Client: How does a small binder hold on to a surface made largely of greasy side chains spread over strands, loops and helices? My target is a CheW-like domain-containing protein from Endozoicomonas, possibly just one domain of it.

Target sequence: MSTAHTSPFEALVELDARISQNAFEPPEKQTRVESWNGVGFTLNDQQFAVQIGEVTEILPVPSTTPLPGVHPWAKGVSNVRGRLLPIIDLGEFLGKTRDNRESANRIMIVEQGELSVGLIVDEVQGMVHFSTSQFSDAVPDQLFDEVKPFTVGQYHQDKDYLVFNTQLLVNDSRFLKAAKE

Starting minibinder: DDDDEDDEDDKELEEELRAALEKLEKIAKETGNPKQFRVFLRQLFRFFAAGMPPPQRRFFERFLRRYERR

This is the structural model for those sequences.
Amino acid sequence: MSTAHTSPFEALVELDARISQNAFEPPEKQTRVESWNGVGFTLNDQQFAVQIGEVTEILPVPSTTPLPGVHPWAKGVSNVRGRLLPIIDLGEFLGKTRDNRESANRIMIVEQGELSVGLIVDEVQGMVHFSTSQFSDAVPDQLFDEVKPFTVGQYHQDKDYLVFNTQLLVNDSRFLKAAKE
Amino acid sequence: DDDDEDDEDDKELEEELRAALEKLEKIAKETGNPKQFRVFLRQLFRFFAAGMPPPQRRFFERFLRRYERR
């Protein structure tokens, strides 16, 4: 049984493994395993992570132009670098009345297709990197019901990171119903 | 003699929405992105206005049509 090493990529991977086995210097190469990379953020005292491809920017919360007749969680529209985008308070959307509204909160800009939206979160910790072996599709029993539809599992590392899926959020019927009746 | 209480509430909400949209239009002109305002309005309609009560939704649709008109 011969490995099909006619592929230049397979040959490169095999060479890198041999260098690591010889241990002349500990190389810091990440060509071995596909990892899950994301942004860590907190919401309602819970630790979350969102995949890096789902978030394009993290900014201080900008001023907004309010829209009349919408739920309080739809804060309005902001100009971000010459683009107008809606600003949504994710904590309020999920049912929390905020009692610590600080200017240090961040927005995470999420783009899916042609949709752009800024999601206000409590705090952003920055980049997180997980091995896929750290993943579990179970969520804690005490996770509040409002966020469960958007939580697809968790990564276990220095703490547990609940994986938030923004595609589920932006397709949610309640999220798409910002107007109050 | 009129049933104008409902009409007055609808007009008040419509005027507030108009003021907000006109403010956003001014911001778009000042940043030099008027094409983006039309794209933004379509996305805003789909994201927010589809669930609005009918008077506000009809007003938003009329506002949007002004940008399709030329």
């Amino acid at each position: 049984m011969s490995t099909a090493h006619t592929s230049p990529f397979e040959a490169l991977v095999e060479l890198d493994a041999r260098i690591s086995q010889n241990a002349f210097e500990p190389p810091e190469k990440q060509t071995r395993v596909e990892s899950w990379n994301g942004v860590g953020f907190t919401l309602n005292d819970q630790q979350f992570a969102v995949q890096i491809g789902e978030v394009t920017e993290i900014l201080p919360v900008p001023s907004t132009t309010p829209l009349p007749g919408v739920h309080p969680w739809a804060k309005g529209v902001s100009n971000v670098r010459g683009r107008l985008l809606p600003i949504i308070d994710l904590g309020e959307f999920l049912g929390k009345t905020r009692d610590n509204r600080e200017s240090a909160n961040r927005i995470m800009i999420v783009e899916q297709g042609e949709l752009s939206v800024g999601l206000i979160v409590d705090e952003v910790q920055g980049m997180v990197h997980f091995s896929t072996s750290q993943f579990s599709d179970a969520v804690p029993d005490q996770l509040f019901d409002e966020v469960k539809p958007f939580t697809v599992g968790q990564y276990h590392q220095d703490k547990d990171y609940l994986v938030f899926n923004t595609q589920l959020l932006v397709n949610d019927s309640r999220f798409l119903k910002a107007a109050k009746e | 003699d009129d049933d104008d209480e409902d009409d007055e509430d609808d007009k008040e909400l419509e005027e507030e929405l108009r003021a907000a949209l006109e403010k956003l239009e001014k911001i778009a002109k000042e940043t030099g992105n008027p094409k983006q305002f039309r794209v933004f309005l379509r996305q805003l309609f789909r994201f927010f206005a589809a669930g609005m009560p009918p008077p506000q939704r009809r007003f938003f649709e009329r506002f949007l049509r002004r940008y399709e008109r030329r």

Consultant: Burying such side chains away from water is favorable, but only if the shapes fit. Here the binder's first helix lies against target T65 and P68, while its second runs from target L84 toward F175 and L176. Every structure and outcome I describe is a computed prediction, untested by experiment.

Client: Take the starting design as the template, meaning the best so far. What does the binder mutation G51Q do?

Consultant: Computed binding goes down. The loop glycine only grazes target K177 and A179, and the variant has no reliable placement on the target. Glutamine adds bulk and restricts the backbone, but those faint contacts don't explain the loss.

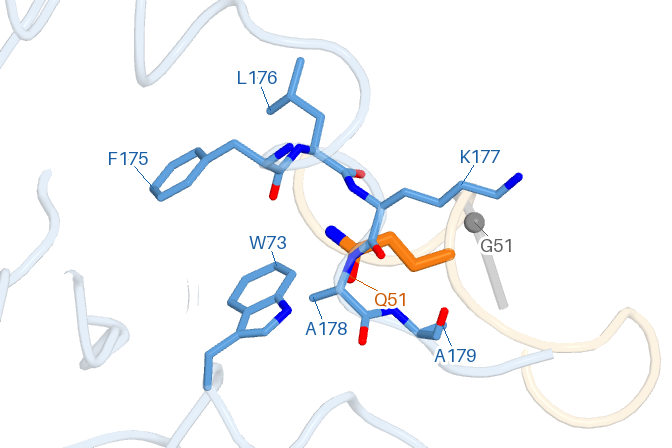
G51Q, laid onto the earlier design's pose near target K177 and A179, with the old side chain gray, the new one orange and target residues blue. Each close-up shows one of several predicted models, with close polar atoms joined by dashes; the text goes by what most predictions agree on, which may be fewer bonds.

Client: And A20E/I27V, in the first helix?

Consultant: The pair underperforms in silico. In the template, A20 lightly brushes target P66, L67 and P68, and I27 rests on target N79. The variant's position is uncertain. A charge beside a nonpolar loop could be costly, as could shortening the isoleucine, and this trial cannot separate them.

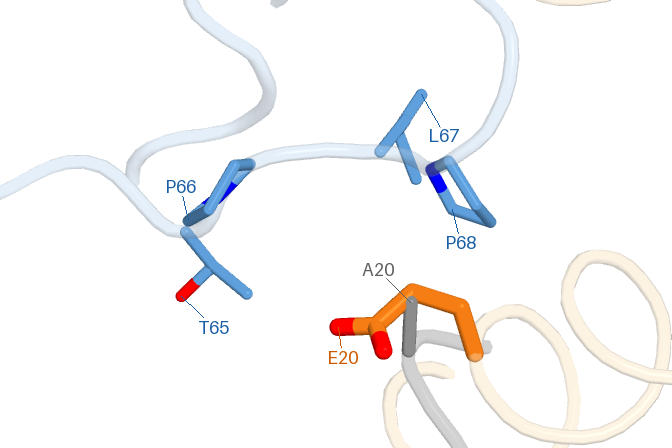
A20E beside target P66, L67 and P68.

Client: What about Q36M, in the second helix?

Consultant: Computed binding is essentially unchanged. Q36 lies against target R83, whereas methionine finds no lasting partner. Meanwhile binder L44 picks up target V77. The R83 contact seems dispensable, and the template stays.

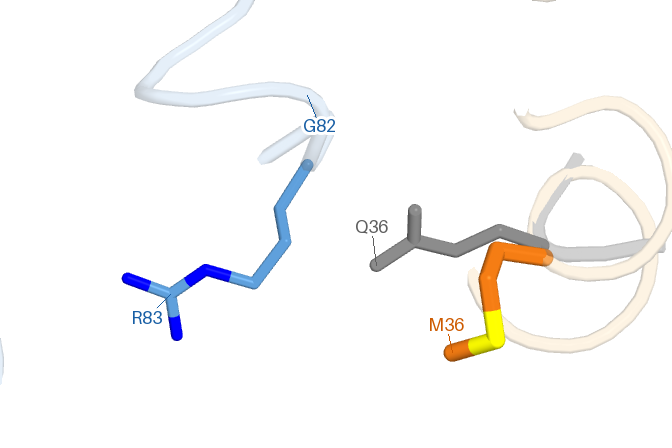
Q36M near target G82 and R83.

Client: How does F47V fare?

Consultant: It gives a predicted loss. F47, on the second helix, sits among target P86, L115, V117, F175 and L176. With valine, no dependable pose emerges. I infer that a short, branched side chain cannot fill the hydrophobic hollow that the ring occupies.

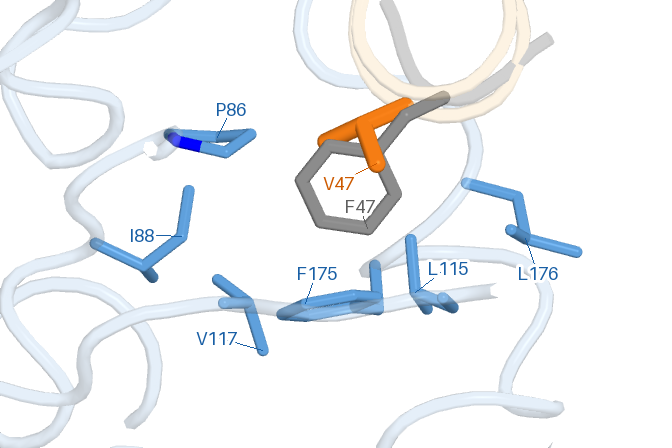
F47V among target P86, L115, V117, F175 and L176.

Client: What happens with Q56S, in the third helix?

Consultant: Computed binding goes up, and this becomes the template. Neither residue touches the target consistently. Elsewhere, binder N33 loses its hydrogen bond to the backbone of target G82, and binder Q36 leaves target R83. The contacts don't account for the gain; an effect on the binder's own fold is only a guess.

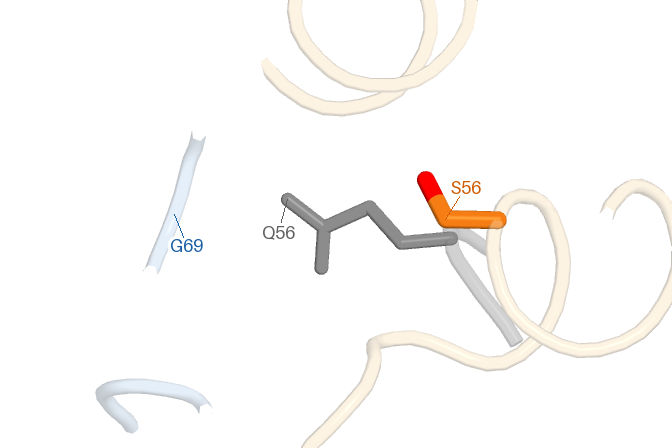
Q56S, with target G69 drawn.

Client: On that template, what does L24F/I27M do?

Consultant: The modelled interface improves, so both mutations are carried forward. L24 touches target T65, V77 and L84. Phenylalanine keeps T65 and V77 but reaches L67 in place of L84. At position 27, the move to methionine trades target N79 for L84. A broad ring and a flexible nonpolar chain plausibly cover this patch better, though neither can be credited alone.

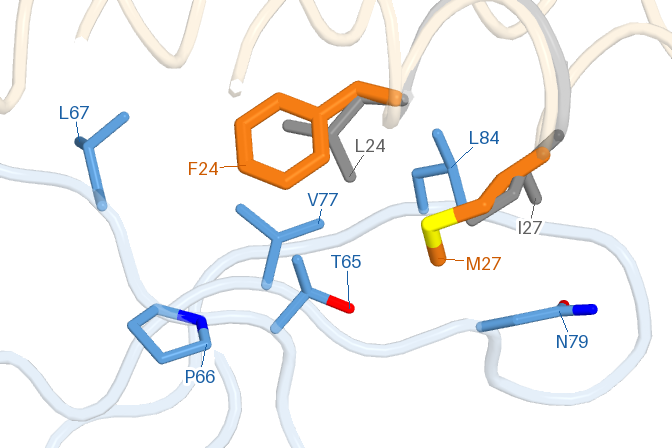
L24F/I27M against target T65, L67, V77, N79 and L84.

Client: And F40V?

Consultant: Computed binding falls sharply. From the second helix, F40 spans target V77, L84 and L85, while valine reaches only L84. Binder L17 and L44 gain contacts with target L67 and V77 respectively, without making up the difference. The ring's breadth probably matters for covering these strands, and valine is also less comfortable in a helix.

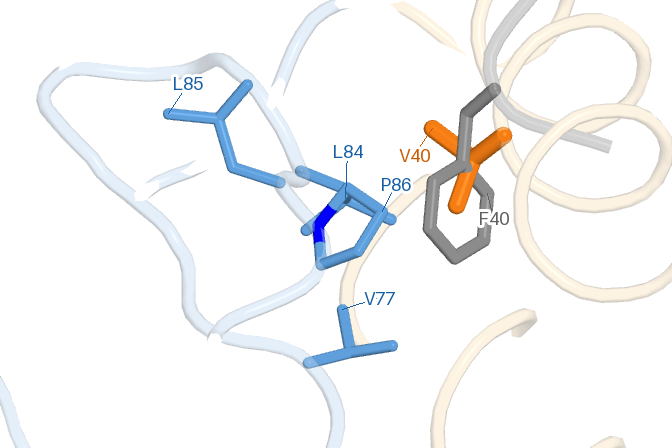
F40V over target V77, L84, L85 and P86.

Client: What comes of A50G?

Consultant: There is no real predicted gain or loss. This loop position has no persistent target contact with either residue, although binder F47 slips away from target V117. The methyl group appears to matter little, and the template keeps it.

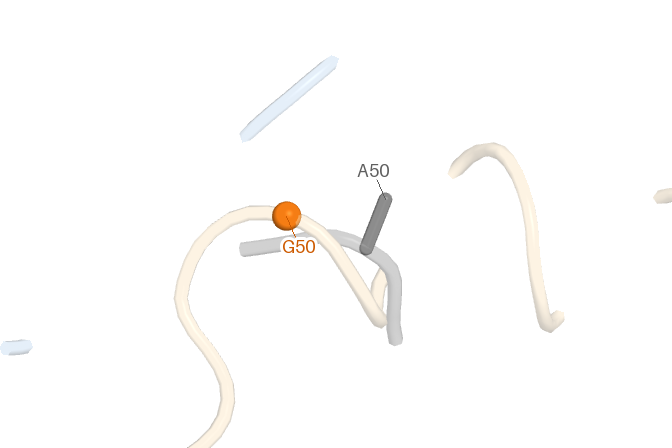
A50G, with no target residue close enough to be drawn.

Client: How about L13T, in the first helix?

Consultant: The modelled interface deteriorates. Leucine lies against target P68, which threonine hardly reaches. A proline ring offers a nonpolar face, and a shorter, more polar side chain likely leaves it less covered.

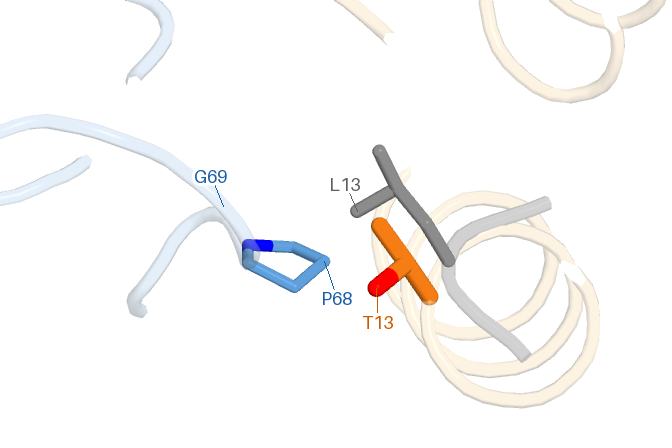
L13T beside target P68 and G69.

Client: What does F47V do on the current template?

Consultant: Here the predicted loss is large. Phenylalanine nestles against target P86, L115, V117, F175 and L176, but valine merely skims L115, F175, L176 and K177. This supports the idea that being hydrophobic is insufficient without the size to reach into the hollow.

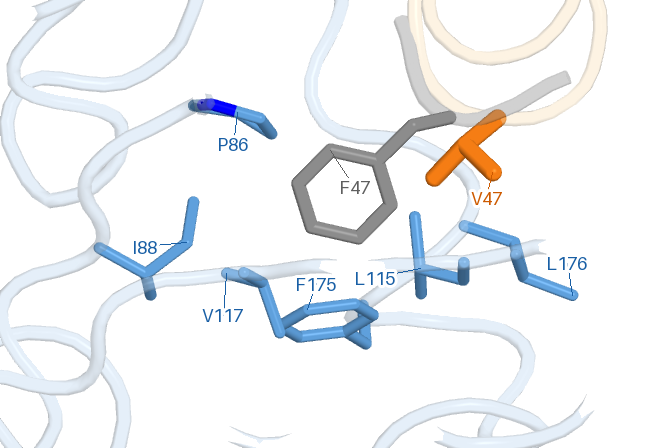
F47V on the updated template, facing target P86, L115, V117, F175 and L176.

Client: And F47Y?

Consultant: It performs about as well as the template in silico. Tyrosine retains target L115 and L176, giving up P86, V117 and F175, while binder A20 settles against target P68. An aromatic ring of similar size seems sufficient, even when seated differently. The hydroxyl brings no evident advantage, so F47 stays.

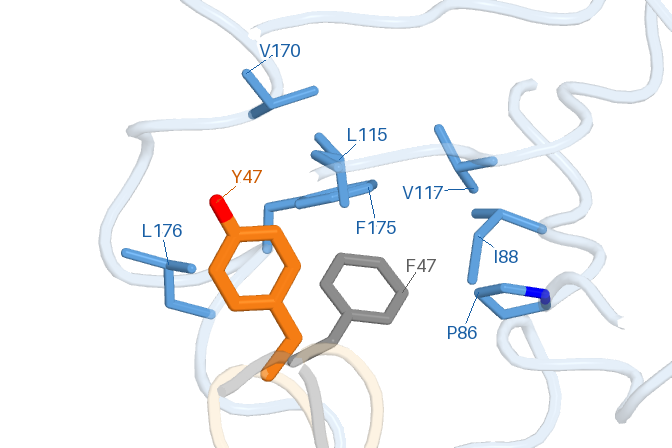
F47Y near target L115, V117, F175 and L176.

Client: What about Q43S, one helical turn earlier?

Consultant: That outperforms the template in silico and replaces it. Glutamine lies against target P86, L115 and S116, and hydrogen bonds to the S116 backbone. Serine preserves that bond and the P86 contact with less bulk.

Elsewhere, binder R46 gains a hydrogen bond to target N171, binder L17 meets target L67, and binder L44 meets target V77, although binder F47 lets go of target P86. My reading is that the smaller residue lets the helix settle more snugly while still satisfying a backbone polar group.

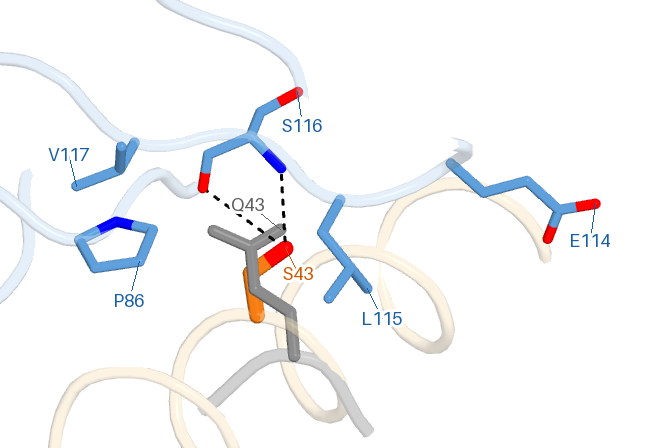
Q43S beside target P86, L115 and S116.

Client: How does F40Q/F47A fare from there?

Consultant: It underperforms badly in silico. In the template, F40 covers target V77, L84, L85 and P86, and F47 engages target V117, V170, F175 and L176. The variant has no trustworthy pose. Exchanging the rings for a polar amide and a methyl presumably removes much of the hydrophobic burial. That agrees with the valine trials, though the blame here cannot be divided.

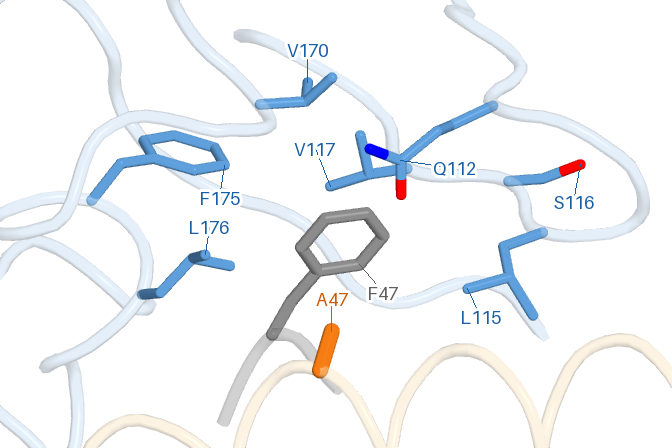
F47A from the paired mutation, laid onto the earlier design's pose near target V117, V170, F175 and L176.

Client: And R70Q, at the binder's C-terminus?

Consultant: Computed binding holds level. Neither side chain stays in touch with the target, though binder Q36 regains target R83. This terminal charge looks unimportant, and the template is unchanged.

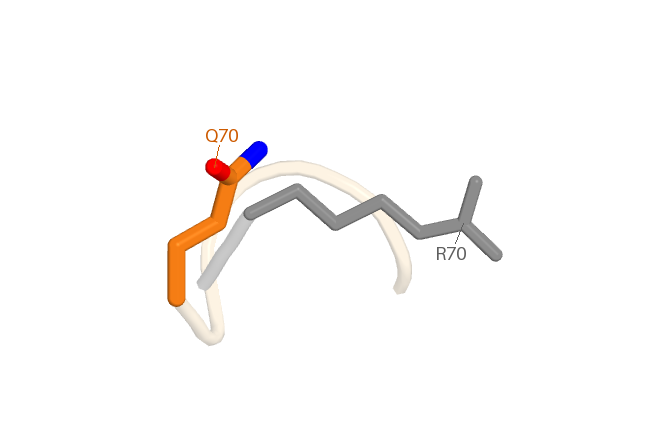
R70Q, with no target residue near enough to show.

Client: What does R46H/G51Q do?

Consultant: The modelled interface neither improves nor deteriorates overall, so the pair is not kept. R46 rests on target L115 and L176 and hydrogen bonds to N171. Histidine keeps L115 and bonds to the V170 backbone instead. G51 just brushes target A179, whereas glutamine lies against target V70, H71 and W73 and bonds to the H71 backbone.

Binder L13 gains target G69, and binder F47 swaps target L176 for I88, but binder K23 and M27 lose target T65 and L84 respectively. These shifts may cancel. Glutamine at 51 is tolerated in this setting, so its earlier loss is no general rule.

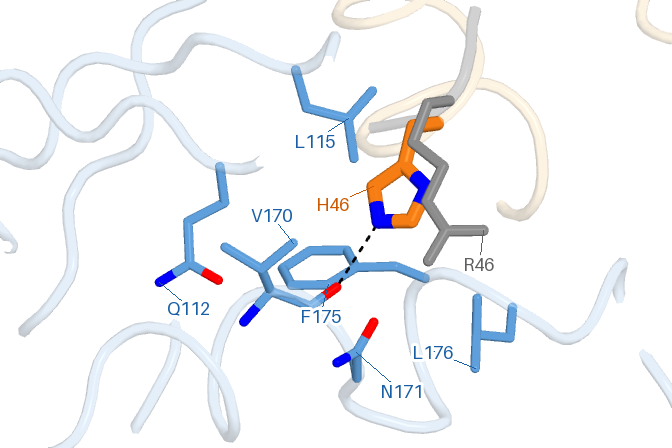
R46H from the paired mutation, near target L115, V170, N171 and L176.

Client: What about V39L, in the second helix?

Consultant: Computed binding stays about where it is. Valine grazes target E114 and L115, and leucine leans more fully on E114. Binder R46 adds a hydrogen bond to the target V170 backbone, while binder L44 loses target V77. Extra nonpolar bulk beside a charged glutamate probably buys little, and the template keeps valine.

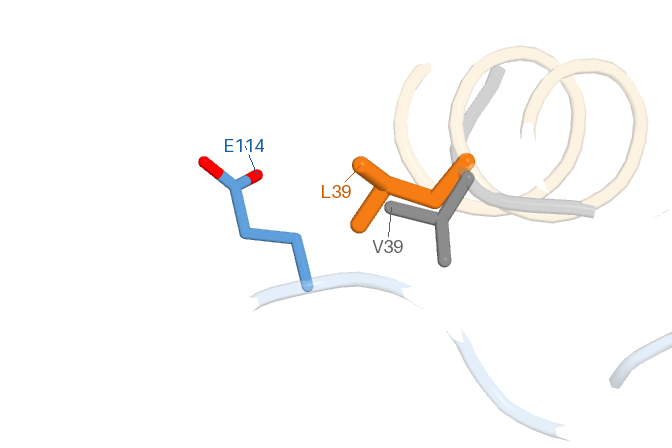
V39L next to target E114.

Client: Which design comes out best overall?

Consultant: The one carrying L24F/I27M/Q43S/Q56S. It far outperforms the starting design in silico, and its interface is predicted with confidence.

Final sequence: DDDDEDDEDDKELEEELRAALEKFEKMAKETGNPKQFRVFLRSLFRFFAAGMPPPSRRFFERFLRRYERR

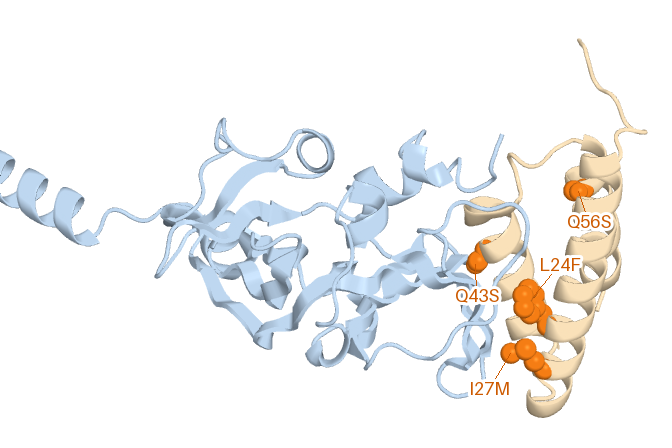
The whole final complex, with the target pale blue, the binder pale orange and side chains that differ from the start as orange spheres.

Client: So what does this target want from a binder?

Consultant: The predictions favor a broad hydrophobic face with aromatic anchors. Binder F40 covers target V77 and L84 through P86. Binder position 47 needs a large ring, phenylalanine or tyrosine, for the hollow around target F175 and L176. Binder F48 also packs widely, including on target L67, P86 and I88, though no trial varies it. On the first helix, they favor leucine at 13 against target P68, and F24 together with M27 across target T65, L67, V77 and L84.

Among polar residues, they favor a small serine at 43, bonded to the target S116 backbone, and serine at 56 for reasons that remain unclear. Binder R46 bonds to target N171, though it can be replaced in combination, and binder R42 forms a salt bridge with target E114 whose value is untested.

The changes they disfavor are shrinking the rings at 40 and 47, putting a short polar residue at 13, and combining glutamate at 20 with valine at 27.